The binder covers a mostly helical surface of an ABM domain-containing protein, with neighbouring strands and loops at its edges.

Target: MPFVQVVEYQTDRPDEVRRLSEEWTRDHPSPGPARVTLAEDRDKPGHFVMVAEFDSYEQAMAHSGRPETGAYAEQVRRLASGEPRYVNLEVAHQLA

Starting antibody Fv: VH: QITLKESGPTLVKPTQTLTLTCTFSGFSLRNFGLFVSWIRQPPGKALEWLASILYNDGKAYNPSLKSRLTVTKDTSKNQVVLTMTNMDPVDTATYYCARMYGLAFDYWGQGTLVTVSS VL: DIQMTQSPSSLSTSVGDRVTITCRASQDINSWLAWYQQKPGKAPKLLIYDASTLQSGVASRFSGSGSGTDFTFTISSLQPEDVATYFCQQALVVSSTFGQGTKLEIK

In silico complex, binder last:
């Protein structure tokens, strides 16, 4: 069952968030998710949404338990103005 | 110094609901990459994983017991609570809470023996 | 559900002997395997994670190897304090499963 995790947060340092994402991709060329998209809300500067796509909830939970994932998530929290919001989604439909 | 401690009743009658509390210190479920988990061990038998809970309220349950289990957390109190319904004498076991890191269990509570008898 | 099969179920050897315990997974778990020591009346203690990495503070006589489905735990020279039951655990997924254990005694 495909699974998607969404992480939302606000930041006063959007350039640092982008830099962190670029450094992470460079240092970890094989991410655990099948796809990761980081995007900034067009109408709310500094509001970021990360969409991580997984083949199953179990794979997503295992990924969340890896130390390197925790380290990245902690760096994101430090750049966020508040607690990041996590939304855990089972895919109902997926259209190309 | 990381510690975990289980608390709750040590004697339960068949059909009753067991509620166990894990109180931990030296880490927080606000820390990423960590789960708090419940594992049980019947006397003289293998360990059996029951449930795990993550900082973002992500939960996993043993599939054979899922209908009987609920795990919740109170991050401000550093507590995780396990509820197991419809207890039976075969559920007599030592119940542990443990920290899961890297999907292995690096710190364990001392365990609490729960006896289910009529 | 990933089943872990441990062998032998019990073992009696002498101080100084090399001890070998095996663990087999019902499917490929890569190197995501942990080994635990449990003494009577005590909680398990993590010895090895990721199949071969020693946990901090664990004696160097303990080692692990393997990948895929077949894993080995070794005590290079058995000490009296190593009398315990040893368990493997797959750490591939959060829904953990454990081997049945190997009871180690000194002859």
């Amino acid at each position: 069952m495909p699974f998607v995790q969404v992480v939302e947060y606000q930041t006063d340092r959007p350039d640092e968030v982008r830099r962190l994402s670029e450094e992470w991709t460079r240092d970890h060329p094989s991410p655990g998710p099948a796809r990761v998209t980081l995007a900034e809300d067009r109408d709310k500067p500094g509001h970021f949404v990360m969409v991580a796509e997984f083949d199953s909830y179990e794979q997503a939970m295992a990924h969340s338990g890896r130390p390197e994932t925790g380290a990245y998530a902690e760096q994101v929290r430090r750049l966020a103005s508040g607690e990041p919001r996590y939304v855990n989604l089972e895919v109902a439909h997926q259209l190309a | 110094q990381i510690t975990l401690k289980e608390s709750g009743p040590t004697l339960v009658k068949p059909t009753q609901t067991l509620t166990l509390t894990c109180t931990f210190s030296g880490f927080s479920l606000r820390n990423f990459g960590l789960f708090v988990s419940w594992i049980r061990q019947p006397p003289g038998k293998a360990l059996e994983w029951l449930a795990s809970i993550l900082y973002n309220d992500g939960k996993a349950y043993n599939p054979s017991l899922k209908s009987r289990l609920t795990v919740t957390k109170d991050t401000s109190k550093n507590q995780v609570v396990l509820t197991m319904t419809n207890m039976d004498p075969v559920d007599t076991a030592t119940y542990y809470c443990a920290r899961m890191y890297g999907l292995a269990f690096d710190y364990w509570g001392q365990g609490t023996l729960v006896t289910v008898s009529s | 559900d990933i089943q872990m099969t441990q062998s032998p179920s019990s073992l009696s050897t002498s101080v100084g002997d090399r001890v070998t315990i095996t663990c087999r997974a019902s499917q490929d778990i890569n190197s995501w395997l942990a080994w635990y020591q449990q003494k009577p009346g005590k909680a398990p203690k993590l010895l090895i994670y990721d199949a071969s990495t020693l946990q901090s503070g664990v004696a160097s006589r303990f080692s692990g190897s393997g990948s895929g489905t077949d894993f080995t735990f070794t005590i290079s020279s058995l000490q009296p304090e190593d009398v315990a039951t040893y368990f493997c655990q797959q750490a591939l997924v959060v829904s953990s499963t454990f081997g049945q254990g190997t009871k180690l005694e000194i002859k």

HC and LC mark the binder's heavy and light chains, each numbered sequentially; residues without a prefix belong to the target. The helical surface runs from Tyr57 to Arg77, with Tyr86 on a strand alongside. Every structure and binding outcome here comes from computation, not measurement. Each step edits the incumbent, the best design so far.

## Step 1: Three loops

What follows from HC p.Tyr55Phe, HC p.Gly102Glu and LC p.Leu92Ile together?

Prediction: The variant greatly underperforms in silico. In the incumbent, HC Tyr55 rests against Tyr86, HC Gly102 forms a backbone-to-backbone hydrogen bond with Gly65, and LC Leu92 grazes Ala62. The variant cannot be placed reliably, and no edit can be singled out.

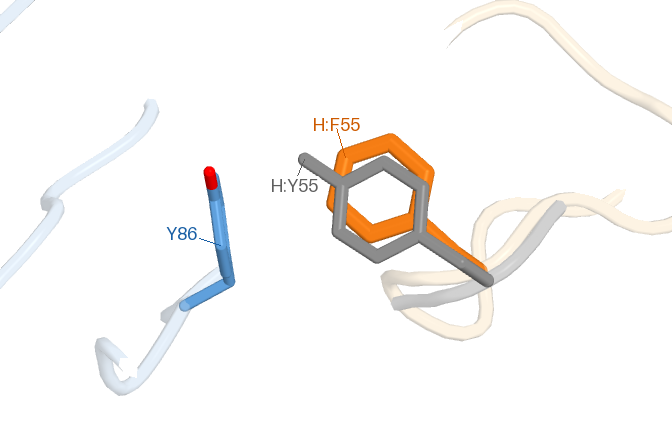
HC p.Tyr55Phe beside Tyr86, with the old side chain gray, the new one orange and target residues blue. These views use one predicted model apiece and draw its polar contacts as dashes; the discussion ignores those that don't recur across predictions.

## Step 2: Smaller side chains

How do HC p.Arg30His, HC p.Tyr101Val and HC p.Leu103Gly fare?

Prediction: Predicted binding is sharply reduced. The original residues meet Arg77, Pro67 and Ala62, respectively. Trimming CDR-H3 may remove useful packing, but no dependable complex emerges to confirm this.

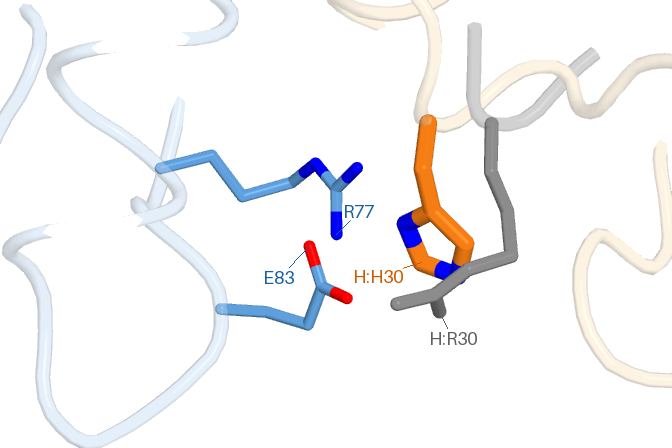
HC p.Arg30His near Arg77 and Glu83.

## Step 3: Redistributing hydrophobic surface

What about HC p.Asn31Ile, HC p.Leu103Phe and LC p.Val93Thr?

Prediction: The set is predicted to be deleterious. HC Ile31 newly reaches Glu74 and Arg77, and HC Phe103 extends beyond Ala62 to Gly65 and Arg66. However, LC Thr93 leaves Glu58, HC Phe32 loses Ala73 and Arg77, and HC Leu54 loses Met61, which may outweigh the gains.

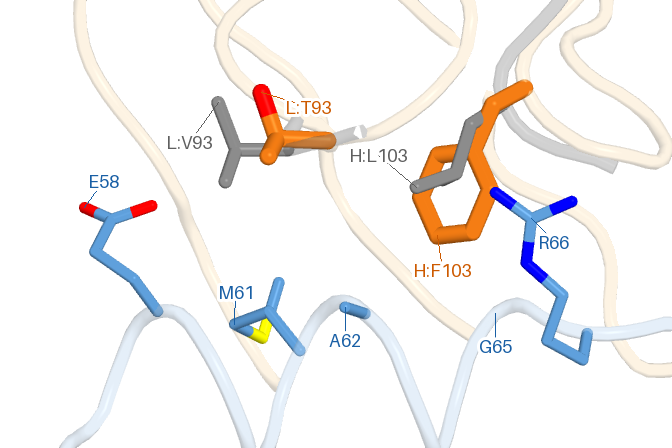
HC p.Leu103Phe and LC p.Val93Thr with Glu58, Ala62, Gly65 and Arg66.

## Step 4: Charge, bulk and rigidity

What happens with HC p.Asn31Asp, HC p.Ala60Leu and LC p.Val93Pro?

Prediction: This combination underperforms in silico. Of the replaced residues, only LC Val93 has a steady partner, Glu58. The new contacts are too uncertain to describe.

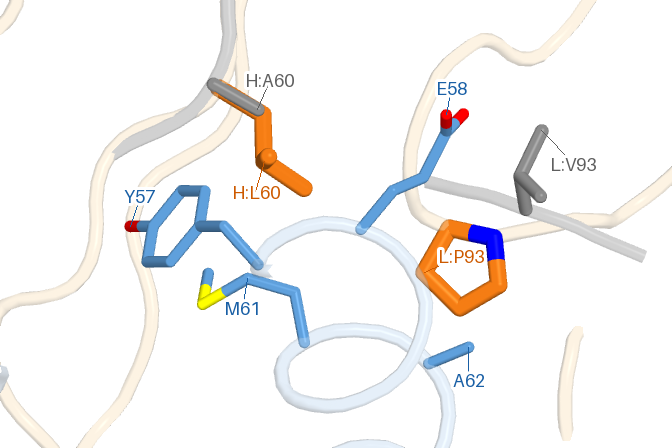
LC p.Val93Pro and HC p.Ala60Leu, overlaid on the earlier pose near Tyr57, Glu58 and Met61.

## Step 5: A ring in CDR-H1

Does HC p.Phe35Gly make a difference?

Prediction: Predicted binding is essentially unchanged, and the incumbent stays. The ring's packing against Met61 and Gly65 disappears, as does LC Ser95's hydrogen bond to Glu58. A new bond from HC Tyr55 to the Ser64 backbone may compensate.

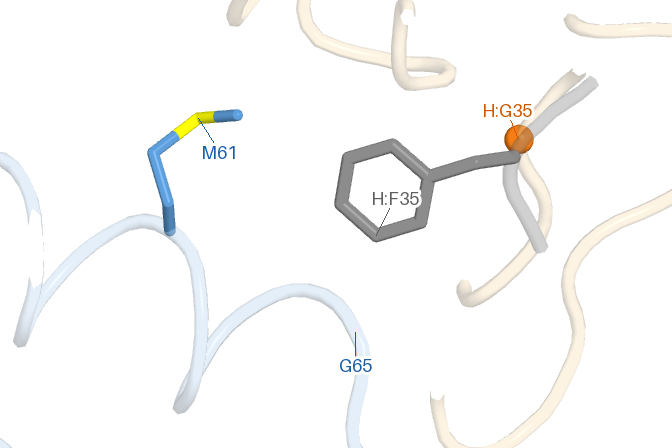
HC p.Phe35Gly beside Met61 and Gly65.

## Step 6: Proline alone

What does LC p.Val93Pro do by itself?

Prediction: It reduces predicted binding. Valine lies against Glu58, whereas the proline variant has no trustworthy placement. Proline's constrained backbone may distort CDR-L3, and could also account for step 4.

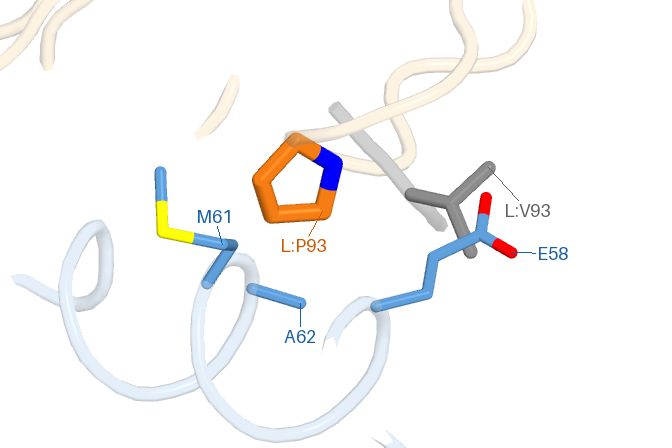
LC p.Val93Pro, overlaid on the earlier pose near Glu58, Met61 and Ala62.

## Step 7: An acid in CDR-L3

How does LC p.Ser95Asp compare?

Prediction: The edit is predicted to be deleterious. Serine hydrogen-bonds to Glu58; with aspartate, the complex is uncertain. Since step 5 loses that bond without a net cost, repulsion between the acids is a plausible cause.

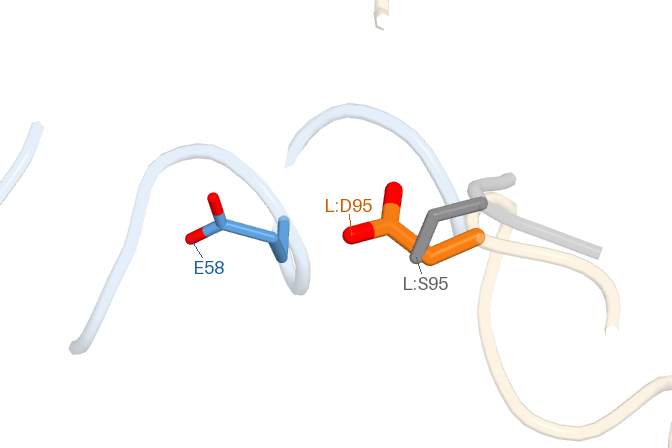
LC p.Ser95Asp beside Glu58.

## Step 8: From ring to branch

What is the effect of HC p.Phe32Val?

Prediction: It is predicted to be neutral and is not kept. Valine retains Gly70 and Ala73 but gives up the ring's reach to Glu74, Arg77 and Tyr86, suggesting that a large aromatic is dispensable here.

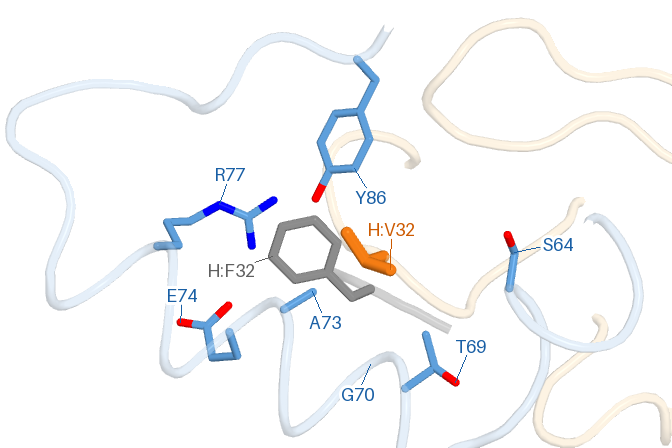
HC p.Phe32Val among Gly70, Ala73, Glu74, Arg77 and Tyr86.

## Step 9: An amide in CDR-H2

Where does HC p.Leu54Asn lead?

Prediction: Predicted binding is improved, making this the incumbent. Leucine's packing against Met61 gives way to a hydrogen bond with Ser64, although LC Val93 and LC Ser95 lose Glu58. A small amide may suit the neighbouring serine better than a hydrocarbon does.

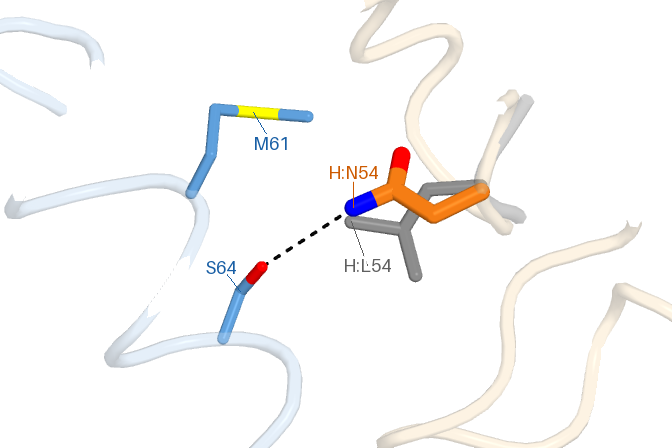
HC p.Leu54Asn with Met61 and Ser64.

## Step 10: A hydroxyl group

What does HC p.Tyr55Phe do alone?

Prediction: It outperforms the incumbent in silico and is carried forward. Both rings lie against Tyr86, so direct contacts do not explain the gain. Elsewhere, HC Arg30 no longer sits close to Arg77, possibly easing repulsion between positive charges.

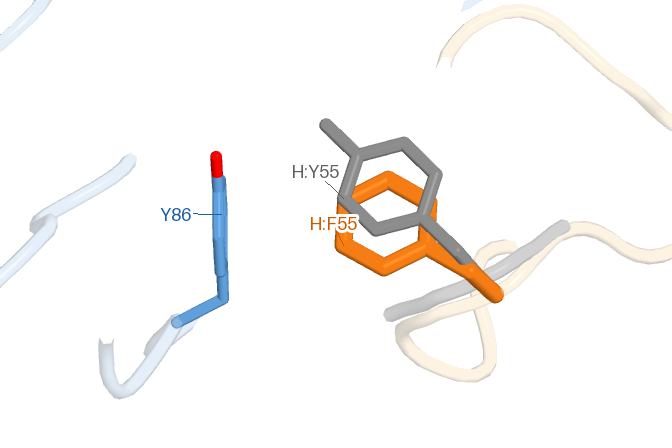
HC p.Tyr55Phe next to Tyr86.

## Step 11: The CDR-H3 glycine

How does the interface respond to HC p.Gly102Leu?

Prediction: The edit is predicted to be strongly deleterious. Glycine bonds to the Gly65 backbone, while leucine leaves no credible arrangement. That close approach may allow no side chain, consistent with the glutamate variant in step 1.

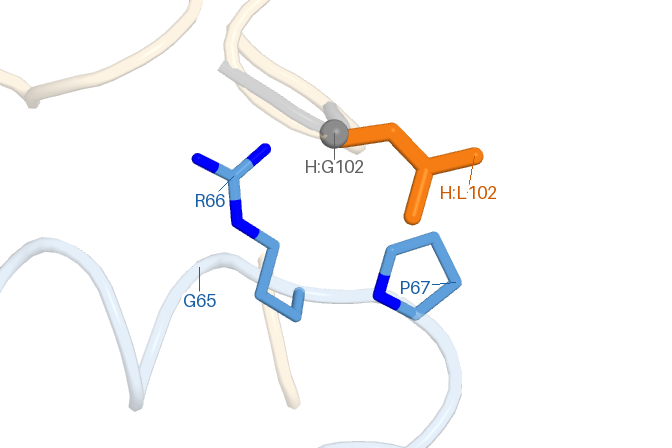
HC p.Gly102Leu, overlaid on the earlier pose beside Gly65, Arg66 and Pro67.

## Step 12: An acid in CDR-H3

What comes of HC p.Leu103Asp?

Prediction: Predicted binding is greatly reduced. Leucine now nestles against Ala62, Gly65 and Arg66; the aspartate variant cannot be positioned with confidence. Despite the nearby arginine, this spot seems to prefer nonpolar packing.

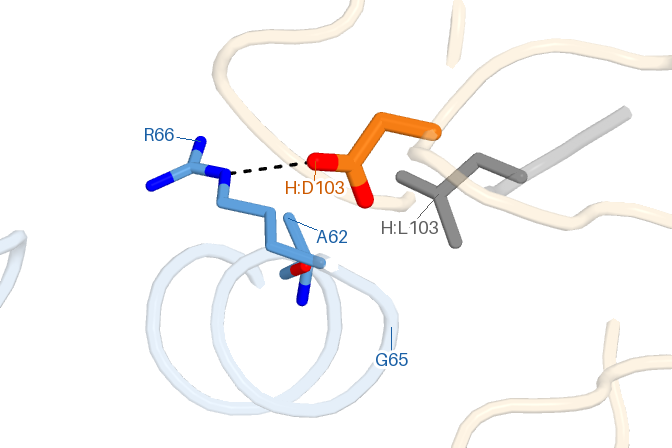
HC p.Leu103Asp near Ala62, Gly65 and Arg66.

## Step 13: Across the heavy chain

How do HC p.Phe35Tyr, HC p.Phe55Val and HC p.Leu103Val combine?

Prediction: Together they underperform by a wide margin in silico. HC Tyr35 adds a hydrogen bond to the Met61 backbone, but HC Val55 loses Tyr86 and HC Val103 loses Gly65. The valines may be too short, though neither is tested alone.

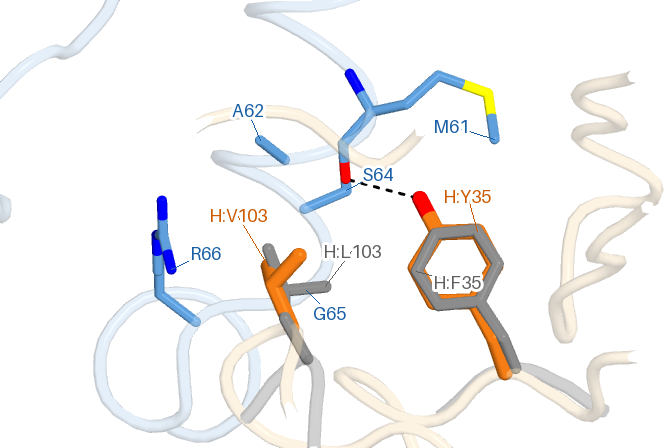
HC p.Leu103Val and HC p.Phe35Tyr with Met61, Ala62, Gly65 and Arg66.

## Step 14: Nonpolar exchanges

What results from HC p.Phe32Ile, HC p.Ala60Leu and LC p.Val93Phe?

Prediction: The set is predicted to be beneficial, and all three edits join the incumbent. HC Ile32 keeps only Ala73 and Arg77. HC Leu60 covers Tyr57, Glu58 and Met61, where alanine merely brushed Met61. LC Phe93 leans on Glu58, where valine only skimmed Ala62. Fuller packing on this helix may help, but the credit cannot be divided.

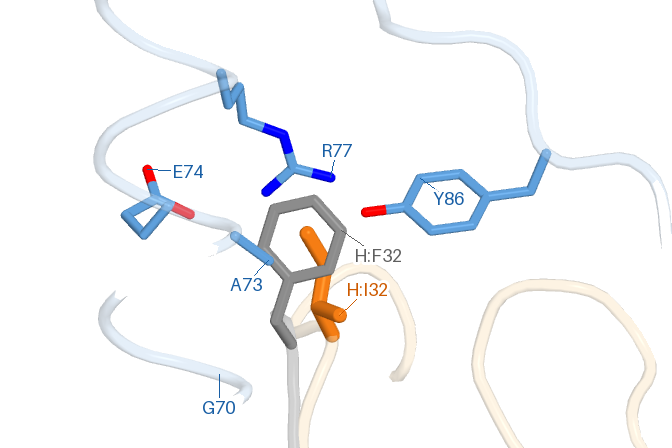
HC p.Phe32Ile among Gly70, Ala73, Glu74, Arg77 and Tyr86.

## Step 15: Glycine in CDR-L3

Does LC p.Leu92Gly change anything?

Prediction: The variant falls far behind the incumbent in silico. Backbone hydrogen bonds from LC Leu92 and LC Ala91 to Arg66 vanish, leaving glycine only grazing Ala62 and Arg66. Added flexibility may unsettle the loop that presents those backbone groups.

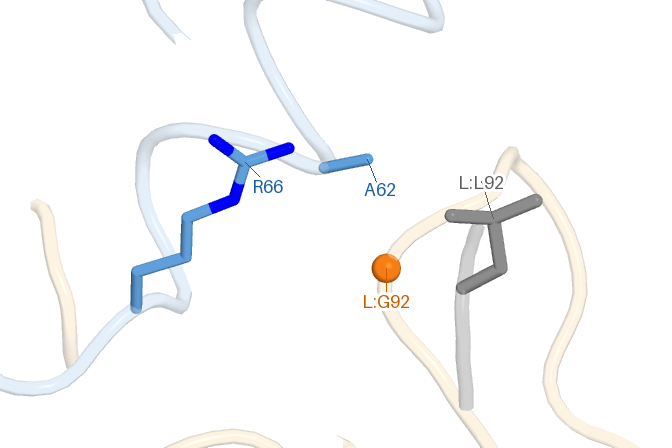
LC p.Leu92Gly near Ala62 and Arg66.

## Step 16: A ring in CDR-H3

How does HC p.Leu103Phe fare on its own?

Prediction: A large reduction in predicted binding follows. Like leucine, the ring touches Ala62, Gly65 and Arg66, but HC Gly102 loses its bond to Gly65 and HC Phe35 leaves Met61. The extra bulk may push these neighbours away.

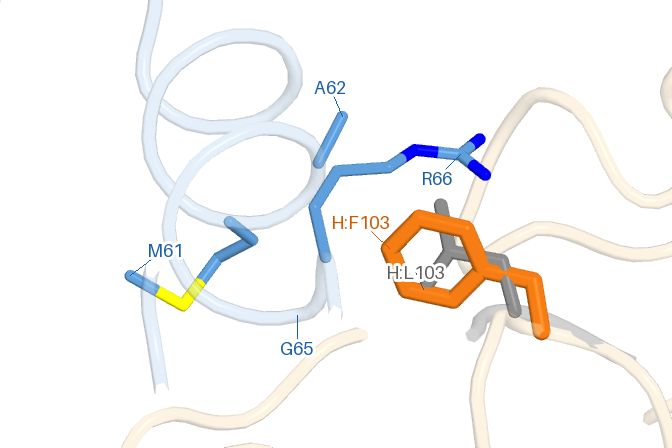
HC p.Leu103Phe with Met61, Ala62, Gly65 and Arg66.

## Step 17: Two acids and a tyrosine

What do HC p.Gly33Asp, HC p.Gly58Asp and LC p.Leu92Tyr yield?

Prediction: Predicted binding is about the same, so the incumbent stands. Where the glycines hardly touched, HC Asp33 meets Gly65 and Gly70, and HC Asp58 meets Met61 and hydrogen-bonds to Asn88. LC Tyr92 keeps the Arg66 bond and adds Pro31. Losses elsewhere, including HC Gly102's bond to Gly65, may offset these gains.

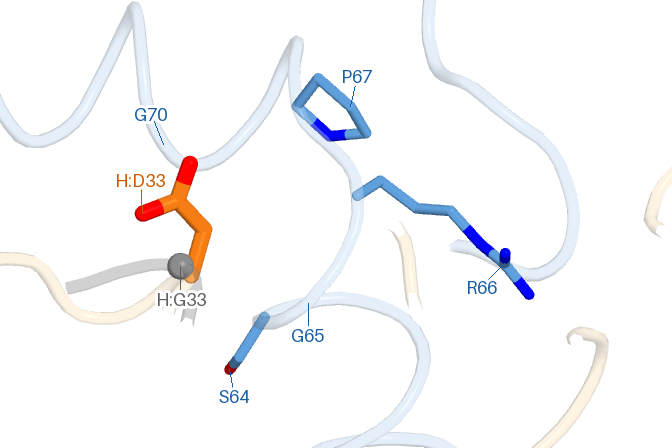
HC p.Gly33Asp near Ser64, Gly65 and Gly70.

## Step 18: Large side chains

What happens with HC p.Arg30Trp, HC p.Leu60Trp and LC p.Phe93Arg?

Prediction: The combination is predicted to be highly deleterious. In the incumbent, HC Arg30's backbone bonds to Arg77, while HC Leu60 and LC Phe93 both press against Glu58. Crowding is possible, but without a reliable complex the cause stays open.

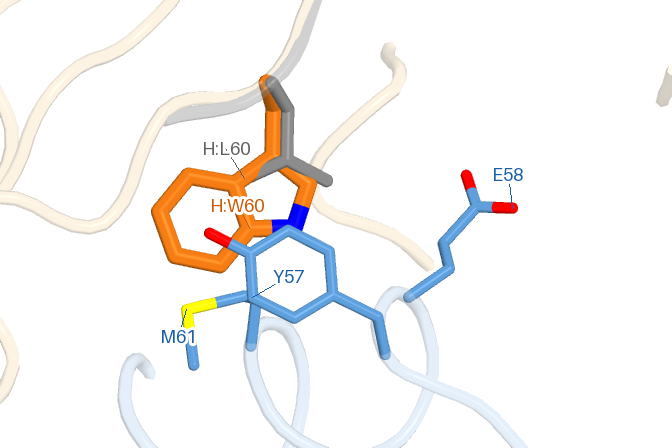
HC p.Leu60Trp, overlaid on the earlier pose beside Tyr57, Glu58 and Met61.

## What this target wants

The best design comes from step 14 and far outperforms the start in silico, with a confidently modelled interface. It carries HC p.Phe32Ile, HC p.Leu54Asn, HC p.Tyr55Phe, HC p.Ala60Leu and LC p.Val93Phe.

Final design: VH: QITLKESGPTLVKPTQTLTLTCTFSGFSLRNIGLFVSWIRQPPGKALEWLASINFNDGKLYNPSLKSRLTVTKDTSKNQVVLTMTNMDPVDTATYYCARMYGLAFDYWGQGTLVTVSS VL: DIQMTQSPSSLSTSVGDRVTITCRASQDINSWLAWYQQKPGKAPKLLIYDASTLQSGVASRFSGSGSGTDFTFTISSLQPEDVATYFCQQALFVSSTFGQGTKLEIK

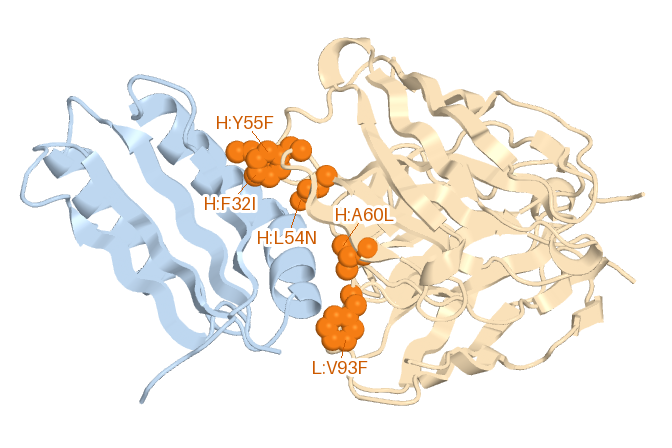
The final complex, with the target pale blue, the binder pale orange and side chains that differ from the start as orange spheres.

The predictions favor backbone hydrogen bonds to Gly65 and Arg66, made by HC Gly102, LC Ala91 and LC Leu92. Beside them, HC Tyr101 covers Pro67, and HC Leu103 appears to supply just enough nonpolar bulk.

Around this centre, they favor phenylalanine at HC 55 against Tyr86 and, as part of a set, hydrophobic HC Leu60 and LC Phe93 along the Tyr57 to Met61 stretch. Small polar residues suit LC 95, facing Glu58, and HC 54, although the asparagine's bond to Ser64 is not evident in the final model. A branched nonpolar residue suffices at HC 32.

They argue against adding a side chain at HC 102, an acid or ring at HC 103, glycine at LC 92, proline at LC 93 and an acid at LC 95. Extra contacts alone do not ensure improved predicted binding, especially when existing backbone bonds are lost.